# A nanobody against an Agenet domain-containing protein

The target is an Agenet domain-containing protein from Mesangiospermae.

Target sequence: MVFRRGDQVEVSSKEDGFAGSYFPATVVSELTKEEYIVQYMTLLKEDKSGPLREIVAPDEIRPVPPEIPATGFNLRDRVDAFANDGWWVGKITGKIGAKYFVRFQSTGDEGAYSLSDLRVHQEYVNGKWVPS

Starting nanobody, numbered sequentially along the chain: QVQLQESGGGLVQAGGSLRLSCAASGSISSFDFLDWDRQAPGKQRELVATITSRGYTDYADSVKGRFTISRDNAKNTVYLQMNSLKPEDTAVYYCNALRARRGRPTDLYWGQGTQVTVSS

A model of the two together, with the target as the first chain:
């Protein structure tokens, strides 16, 4: 997949503590066939002077996943929860009222999220979206 | 651990040129982004020009075609050539260097700034 300036994308990382995270960004430029400049839509520079930029590899970038409407989730469904300025993969562990409890794969932590902060988890494999 | 020091600012007539320099106390070759930002009184600091470790350059729309960023890794220096200066370019100009990777500590260094004043 080749990305162009202005494309909306999600950025992942192989670094510890970021496994299963996807951060919204915009492509600034392709540097080489093997590198892209992205500007994050949510993450800021450490001093908050402006949006964070990063040079990323092709295996760290994907298109924004297609929207899959969901009216609710079931126990053990894989979801992404929007938290800490990005999407984090986890599993549904319960529901109380309008809140779903999600256990995150990366940390083992659990939190409560409304339906509007959740989406169906999808994998991007060989240029195609697959459900998990 | 890297110190940045700008020079080359001053007073210039509209339509004139200035060349800013940003000297680093250490190697600049490992930084992902080397930038010039500016801040006019009462305004937010804005990114003016960037040059990456791979040689990619980009500019704010307001300066495209008039400003050129460049670097000399052997001298650990970043330059901003400013041509066709306008009163709107009046600001303190800051260089900064960024090495950033999500999940690792960031390295962000700023110079002290140099005043550029463009008279009408």
């Amino acid at each position: 997949m080749v990305f162009r300036r202005g494309d909306q994308v999600e950025v992942s990382s192989k670094e510890d503590g970021f496994a299963g995270s996807y951060f919204p960004a915009t492509v600034v430029s392709e540097l080489t066939k093997e590198e892209y400049i992205v500007q994050y839509m949510t993450l800021l520079k450490e001093d908050k002077s402006g949006p964070l930029r990063e040079i990323v590899a092709p295996d760290e970038i994907r298109p924004v996943p297609p929207e899959i409407p969901a009216t609710g989730f079931n126990l053990r469904d894989r979801v992404d929860a929007f938290a800490n300025d990005g999407w984090w993969v986890g599993k549904i562990t319960g529901k109380i009222g309008a809140k779903y409890f999600v256990r995150f794969q990366s940390t083992g932590d659990e939190g409560a999220y409304s339906l509007s902060d959740l989406r169906v988890h999808q994998e991007y494999v060989n240029g195609k979206w697959v459900p998990s | 651990q890297v110190q940045l020091q700008e020079s080359g600012g001053g007073l210039v007539q509209a339509g004139g040129s200035l060349r800013l320099s940003c000297a680093a106390s250490g190697s600049i070759s490992s930084f992902d982004f080397l930038d010039w930002d500016r801040q006019a009184p009462g305004k937010q600091r804005e990114l003016v020009a960037t040059i990456t470790s791979r040689g990619y350059t980009d500019y704010a729309d307001s300066v495209k075609g008039r400003f050129t960023i460049s670097r000399d890794n052997a001298k650990n220096t970043v330059y901003l050539q400013m041509n066709s200066l306008k009163p709107e370019d009046t600001a303190v100009y800051y260089c900064n260097a960024l090495r950033a990777r999500r999940g690792r500590p960031t390295d962000l260094y700023w110079g002290q700034g140099t005043q550029v004043t463009v008279s009408s």

Every structure and outcome described here is a computed prediction, and none comes from measurement.

## Round 1: D58→V and P105→E

The D58→V, P105→E variant is predicted to engage the target more strongly than the starting design. In CDR2, D58 forms a salt bridge with target R5, whereas valine rests against target V28. Binder Y56 also loses its hydrogen bond to that arginine. Position 105, in CDR3, makes no lasting contact as either residue. A nonpolar contact may be worth more here than the ion pair, but the two mutations cannot be judged separately. The variant becomes the parent, the design on which further mutations are made.

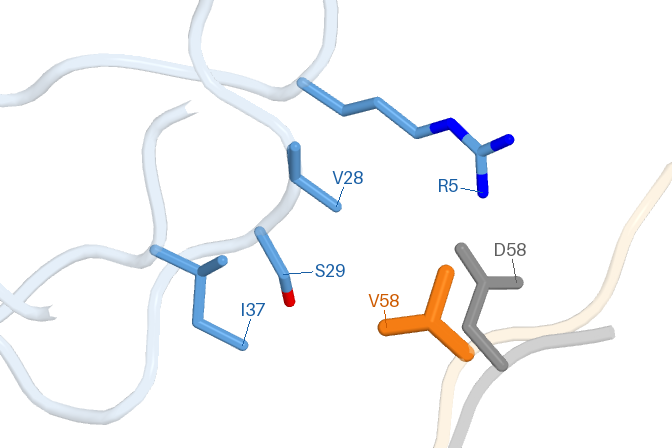
D58→V beside target R5, V28, S29 and I37, with the old side chain gray, the new one orange and target residues blue. Throughout, dashed lines are the polar contacts of just the one model drawn; some don't hold up in repeat predictions, and the text doesn't count them.

## Round 2: L98→V

Predicted affinity following L98→V decreases relative to the parent. This CDR3 residue only grazes target K45 and R53, whether it is leucine or valine, so the contacts do not explain the loss. Leucine stays.

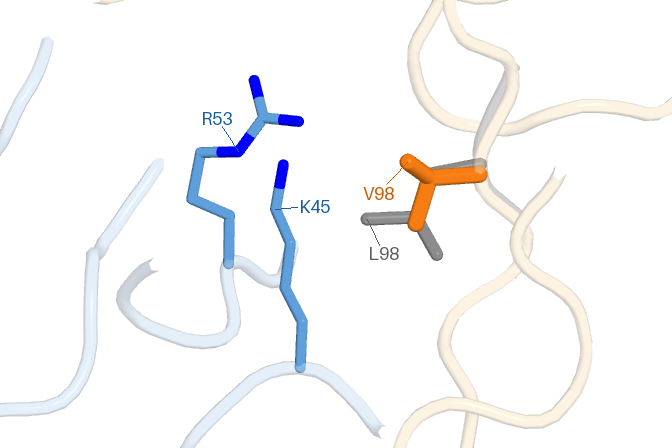
L98→V with target K45 and R53.

## Round 3: T106→S

The mutation modeled here is T106→S, and it appears to impair binding. Serine keeps the hydroxyl of this CDR3 threonine and drops its methyl group. Both residues make only marginal contact with target E46, which leaves the cause unclear. The parent is unchanged.

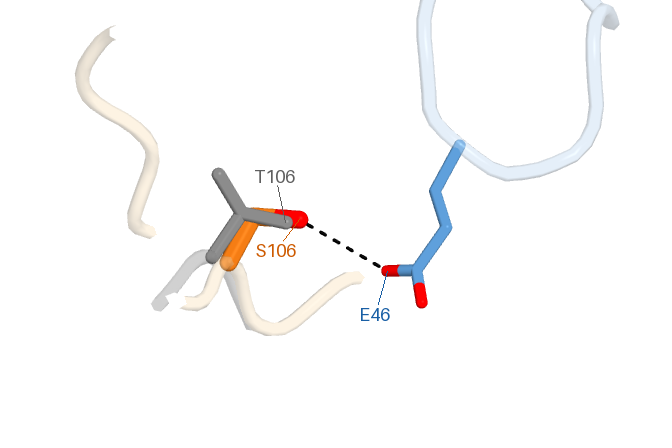
T106→S next to target E46.

## Round 4: D32→I, Y56→W, L98→Q and A100→I

The variant carrying D32→I, Y56→W, L98→Q and A100→I is expected to bind far less strongly than the parent. In the parent, Y56 of CDR2 lies against target S29 and L31 and hydrogen-bonds to the serine. The other three sites are peripheral: binder D32 brushes target I55, L98 brushes target K45 and R53, and A100 brushes target L52, R53 and E54.

The variant cannot be placed reliably on the target, so its contacts are unknown. A bulkier ring without the tyrosine hydroxyl could be responsible, but so could any of the other mutations. None is kept.

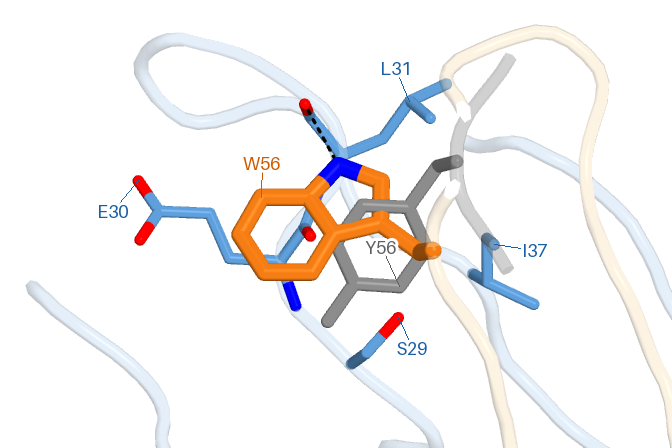
Y56→W among target S29, E30, L31 and I37.

## Round 5: R54→L, Y56→G, T106→S and L108→V

With R54→L, Y56→G, T106→S and L108→V, computed affinity increases over that of the parent. In CDR2, position 54 exchanges a salt bridge with target E35 for simple packing against it. Glycine at 56 gives up the tyrosine's contacts with target S29 and scarcely reaches target L31. In CDR3, S106 now hydrogen-bonds to the backbone of target E46, while V108 keeps the leucine's contacts with target K45 and D47 but not E46.

The tyrosine and the salt bridge are evidently dispensable in this combination. T106→S, unfavorable alone, may either benefit from its new neighbors or be outweighed by them. All four mutations pass into the new parent, with no single one credited.

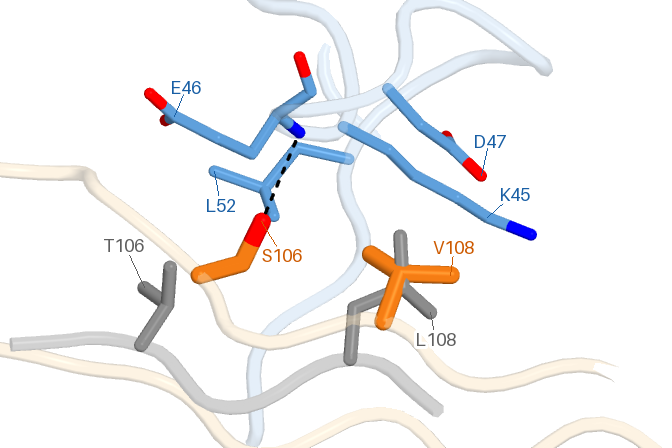
L108→V and T106→S alongside target K45, E46, D47 and L52.

## Round 6: V108→F

When V108→F is modeled, it appears to impair binding severely. The parent's valine sits against target K45 and D47, and with phenylalanine no dependable arrangement of the complex emerges. Since leucine was also accommodated here, a plausible inference is that the rigid aromatic ring is too large for this spot on the target loop. Valine is retained.

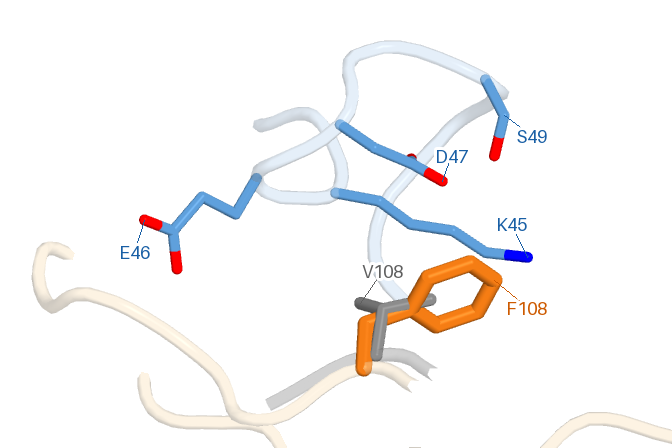
V108→F near target K45, E46, D47 and S49.

## Round 7: V108→D

The V108→D variant is predicted to engage the target much more weakly than the parent. Aspartate replaces the valine's packing with a salt bridge to target K45, but it also brings a negative charge close to target D47. Elsewhere, binder S106 loses its hydrogen bond to the target E46 backbone, and binder L54 and L98 come away from target E35 and L52, respectively. Binder R102 gains a contact with target Y40.

On a loop that presents both charges, repulsion and the cost of desolvating a carboxylate probably outweigh the new ion pair. The mutation is discarded.

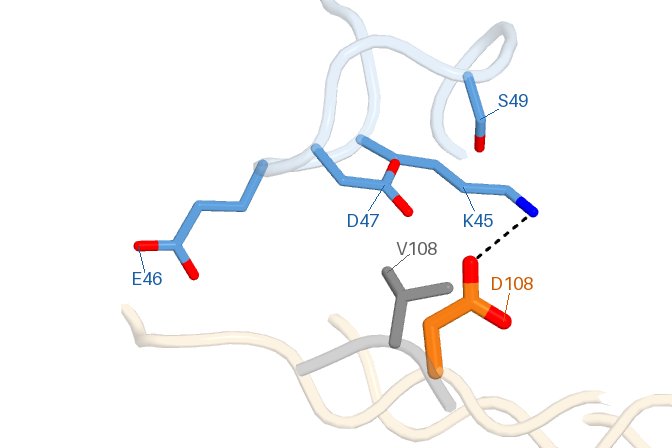
V108→D near target K45, E46, D47 and S49.

## Round 8: A100→V

Predicted affinity following A100→V increases greatly, with the parent as reference. Alanine at this CDR3 position has no persistent contact, whereas valine reaches target E54 on a strand. Two other CDR3 residues also gain packing, L98 against target K45 and R104 against target Y40.

The added methyl groups probably fill a gap, and the β-branched side chain may steady the loop so that its neighbors seat better. As the only mutation in the round, A100→V accounts for the gain, and it joins the parent.

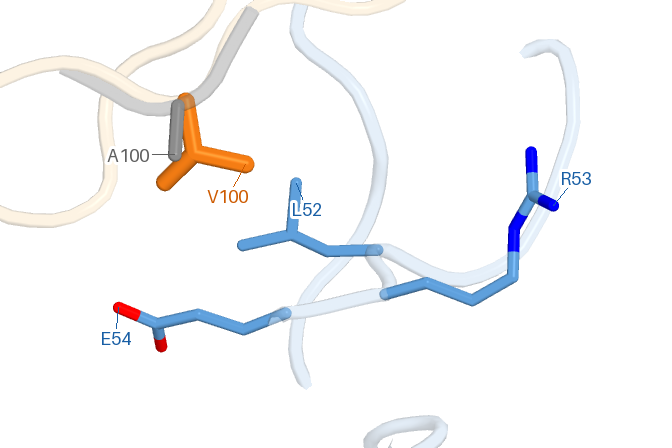
A100→V with target L52, R53 and E54.

## Round 9: R102→K

The modeled mutation is R102→K, and it appears to leave binding essentially unaffected. Arginine in CDR3 leans on target E15, which lysine only skims, while binder L54 picks up a contact with target I55. Lysine preserves the positive charge, and the guanidinium group seems to add little in this parent. With no clear gain, R102 stays.

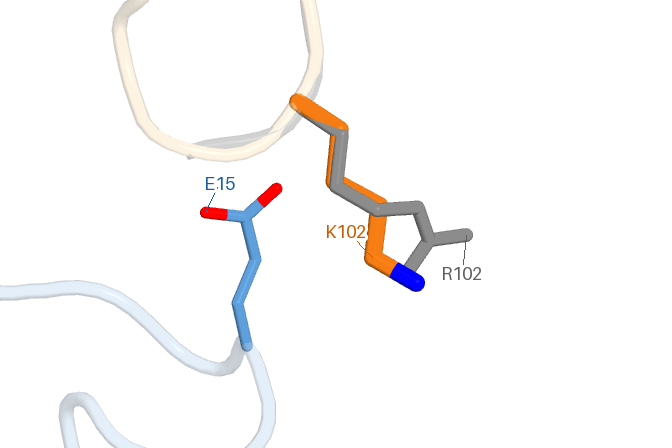
R102→K beside target E15.

## Round 10: S53→N and L54→R

The S53→N, L54→R variant is expected to bind about as strongly as the parent. Position 53 of CDR2 stays at the fringe of target I55. Arginine at 54 keeps the packing against target E35 and restores the salt bridge, while binder R102 loses its contact with target E15. The ion pair brings no evident net benefit, perhaps because water competes for both charges. Neither mutation is adopted.

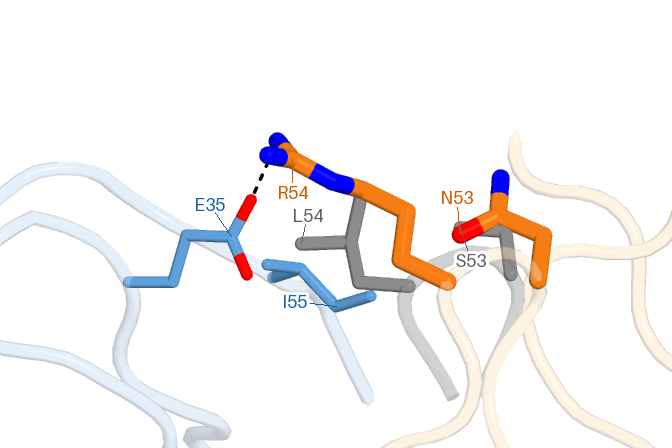
L54→R and S53→N with target E35 and I55.

## Round 11: L54→R and L98→V

After L54→R and L98→V, computed affinity is maintained at roughly the parent's level. Binder R54 again pairs with target E35. The shorter V98 holds on to target K45 but lets go of target L52, which binder R104 now contacts. L98→V was unfavorable alone in an earlier parent, so either the changed surroundings or the arginine may offset it here. The parent stands.

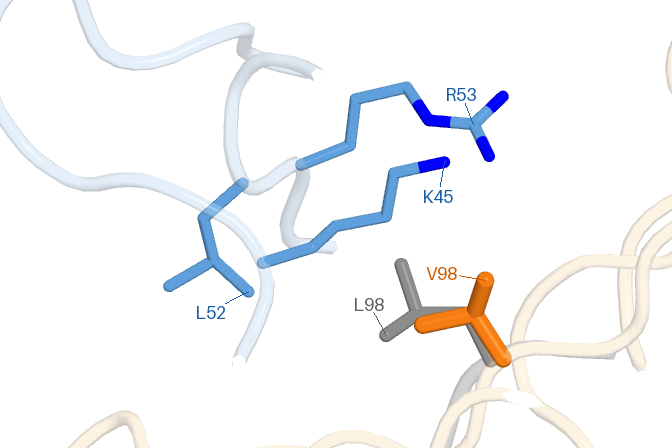
L98→V with target K45, L52 and R53.

## Round 12: F33→Y

In the model, F33→Y appears to weaken binding greatly. The parent's F33, in CDR1, nestles against target I37, R53, E54 and I55, and the tyrosine variant yields no trustworthy binding geometry. The only chemical difference is a hydroxyl at the tip of the ring, which suggests that the site lacks either room for it or a partner to hydrogen-bond with it. Phenylalanine is kept.

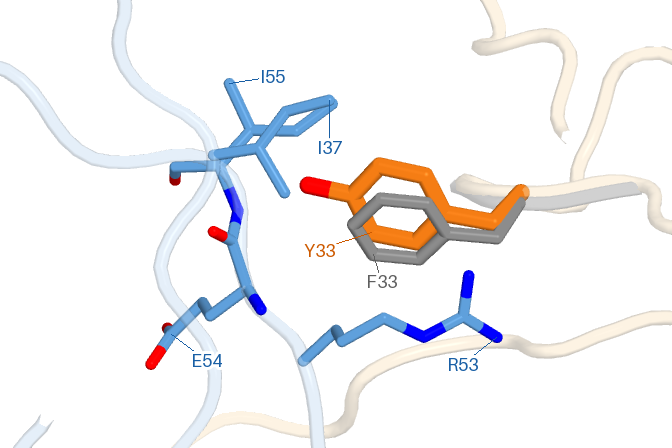
F33→Y, with the variant laid onto the parent's pose, among target I37, R53, E54 and I55.

## Round 13: R104→I and S106→D

The R104→I, S106→D variant is predicted to hold the target less strongly than the parent does. R104 in CDR3 hydrogen-bonds to the target S12 backbone, both packs against and hydrogen-bonds to target Y40, and forms a salt bridge with target E54. Isoleucine trades this network for nonpolar contact with target F18 and L43.

Binder D106 keeps the serine's bond to the target E46 backbone and adds packing against target K45, E46 and L52, but its charge lies near that of the glutamate. Binder L98 loses contact with target K45, and the backbone of binder G103 loses a hydrogen bond to target E15. Lost polar contacts and charge repulsion could both contribute. Both mutations are dropped.

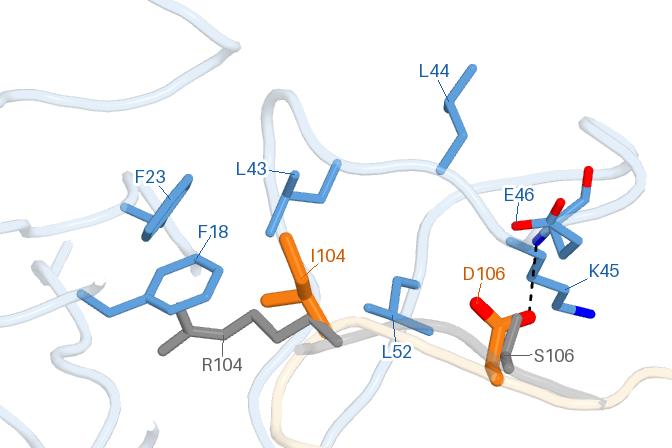
R104→I and S106→D amid target F18, L43, K45, E46 and L52.

## Round 14: T50→I, R102→T, R104→L and V108→R

Following T50→I, R102→T, R104→L and V108→R, predicted affinity falls far below the parent's. No convincing complex is obtained, so only the old contacts can be read. Isoleucine cannot make the hydrogen bond from T50 in CDR2 to target R53, and leucine cannot reproduce the polar network of binder R104. The other two mutations alter residues that rest on target E15 and on target K45 and D47. The damage cannot be assigned to any one mutation, and the parent is retained.

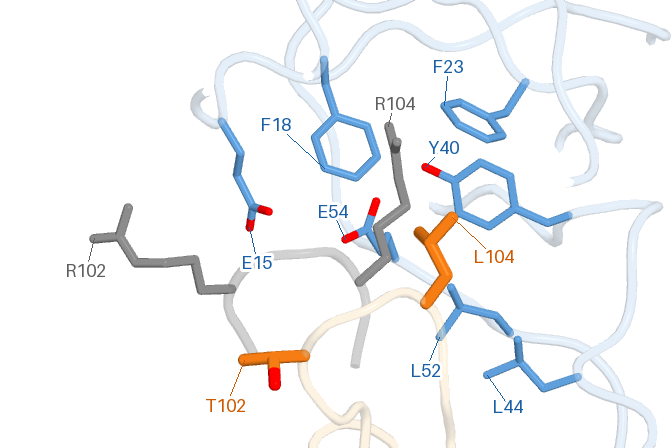
R104→L and R102→T with target E15, F18, Y40 and E54.

## Round 15: S53→N and L98→V

Modeled together, S53→N and L98→V appear to leave binding about where it was. Binder N53, like serine, hardly meets target I55, and binder V98 keeps target K45 while losing L52. New packing elsewhere may compensate: binder L54 reaches target I55, and binder R104 reaches target F18 and L52. Neither mutation is carried forward.

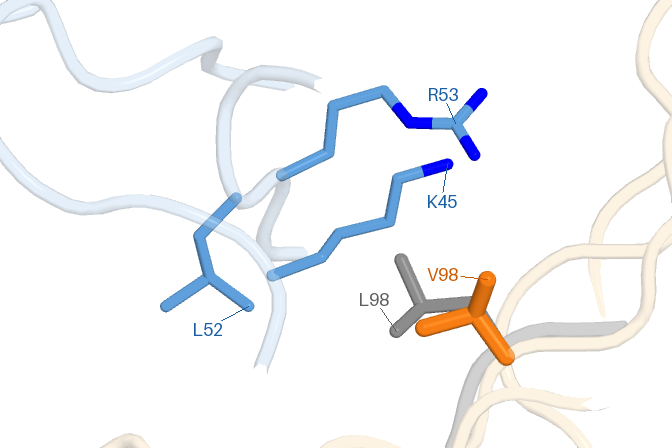
L98→V beside target K45, L52 and R53.

## The final design

The best design is the parent established in round 8, which is predicted to bind far better than the starting nanobody. It carries R54→L, Y56→G, D58→V, A100→V, P105→E, T106→S and L108→V.

Final sequence: QVQLQESGGGLVQAGGSLRLSCAASGSISSFDFLDWDRQAPGKQRELVATITSLGGTVYADSVKGRFTISRDNAKNTVYLQMNSLKPEDTAVYYCNALRVRRGRESDVYWGQGTQVTVSS

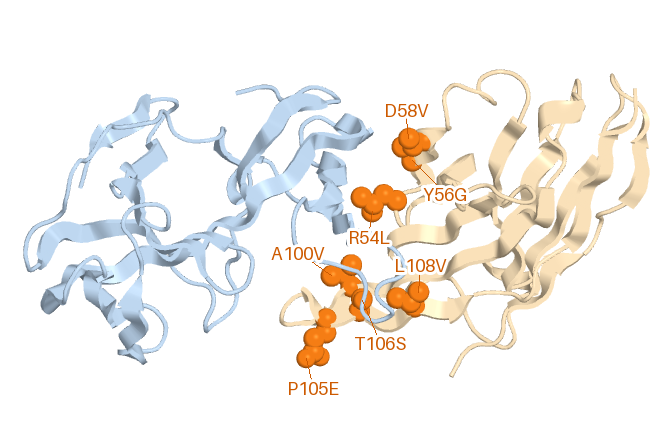
The whole final complex, with the target pale blue, the binder pale orange and side chains that differ from the start as orange spheres.

## What this target wants from a binder

The predictions favor closely fitted nonpolar side chains against the target strands bearing I37 and R53 to I55. Phenylalanine at binder position 33 and valine at 100 have the clearest support, each from a single mutation. A compact nonpolar residue such as valine at 108 suits the target loop around K45 and D47.

Polar contacts surround this packing in the final model. Binder D35 and T50 hold target R53, binder R104 links target S12, Y40 and E54, and binder N96, S106 and W110 hydrogen-bond to target K45, E46 and D47, respectively. These seem worth preserving, although no round isolates their contributions. Binder positions 53, 54 and 102 appear more permissive, accepting asparagine, arginine and lysine, respectively.

The predictions disfavor a ring hydroxyl at 33, phenylalanine or aspartate at 108 and, less certainly, a nonpolar replacement for R104. They also give little reason to pursue a salt bridge for its own sake, especially where the new charge would sit beside a like charge on the target.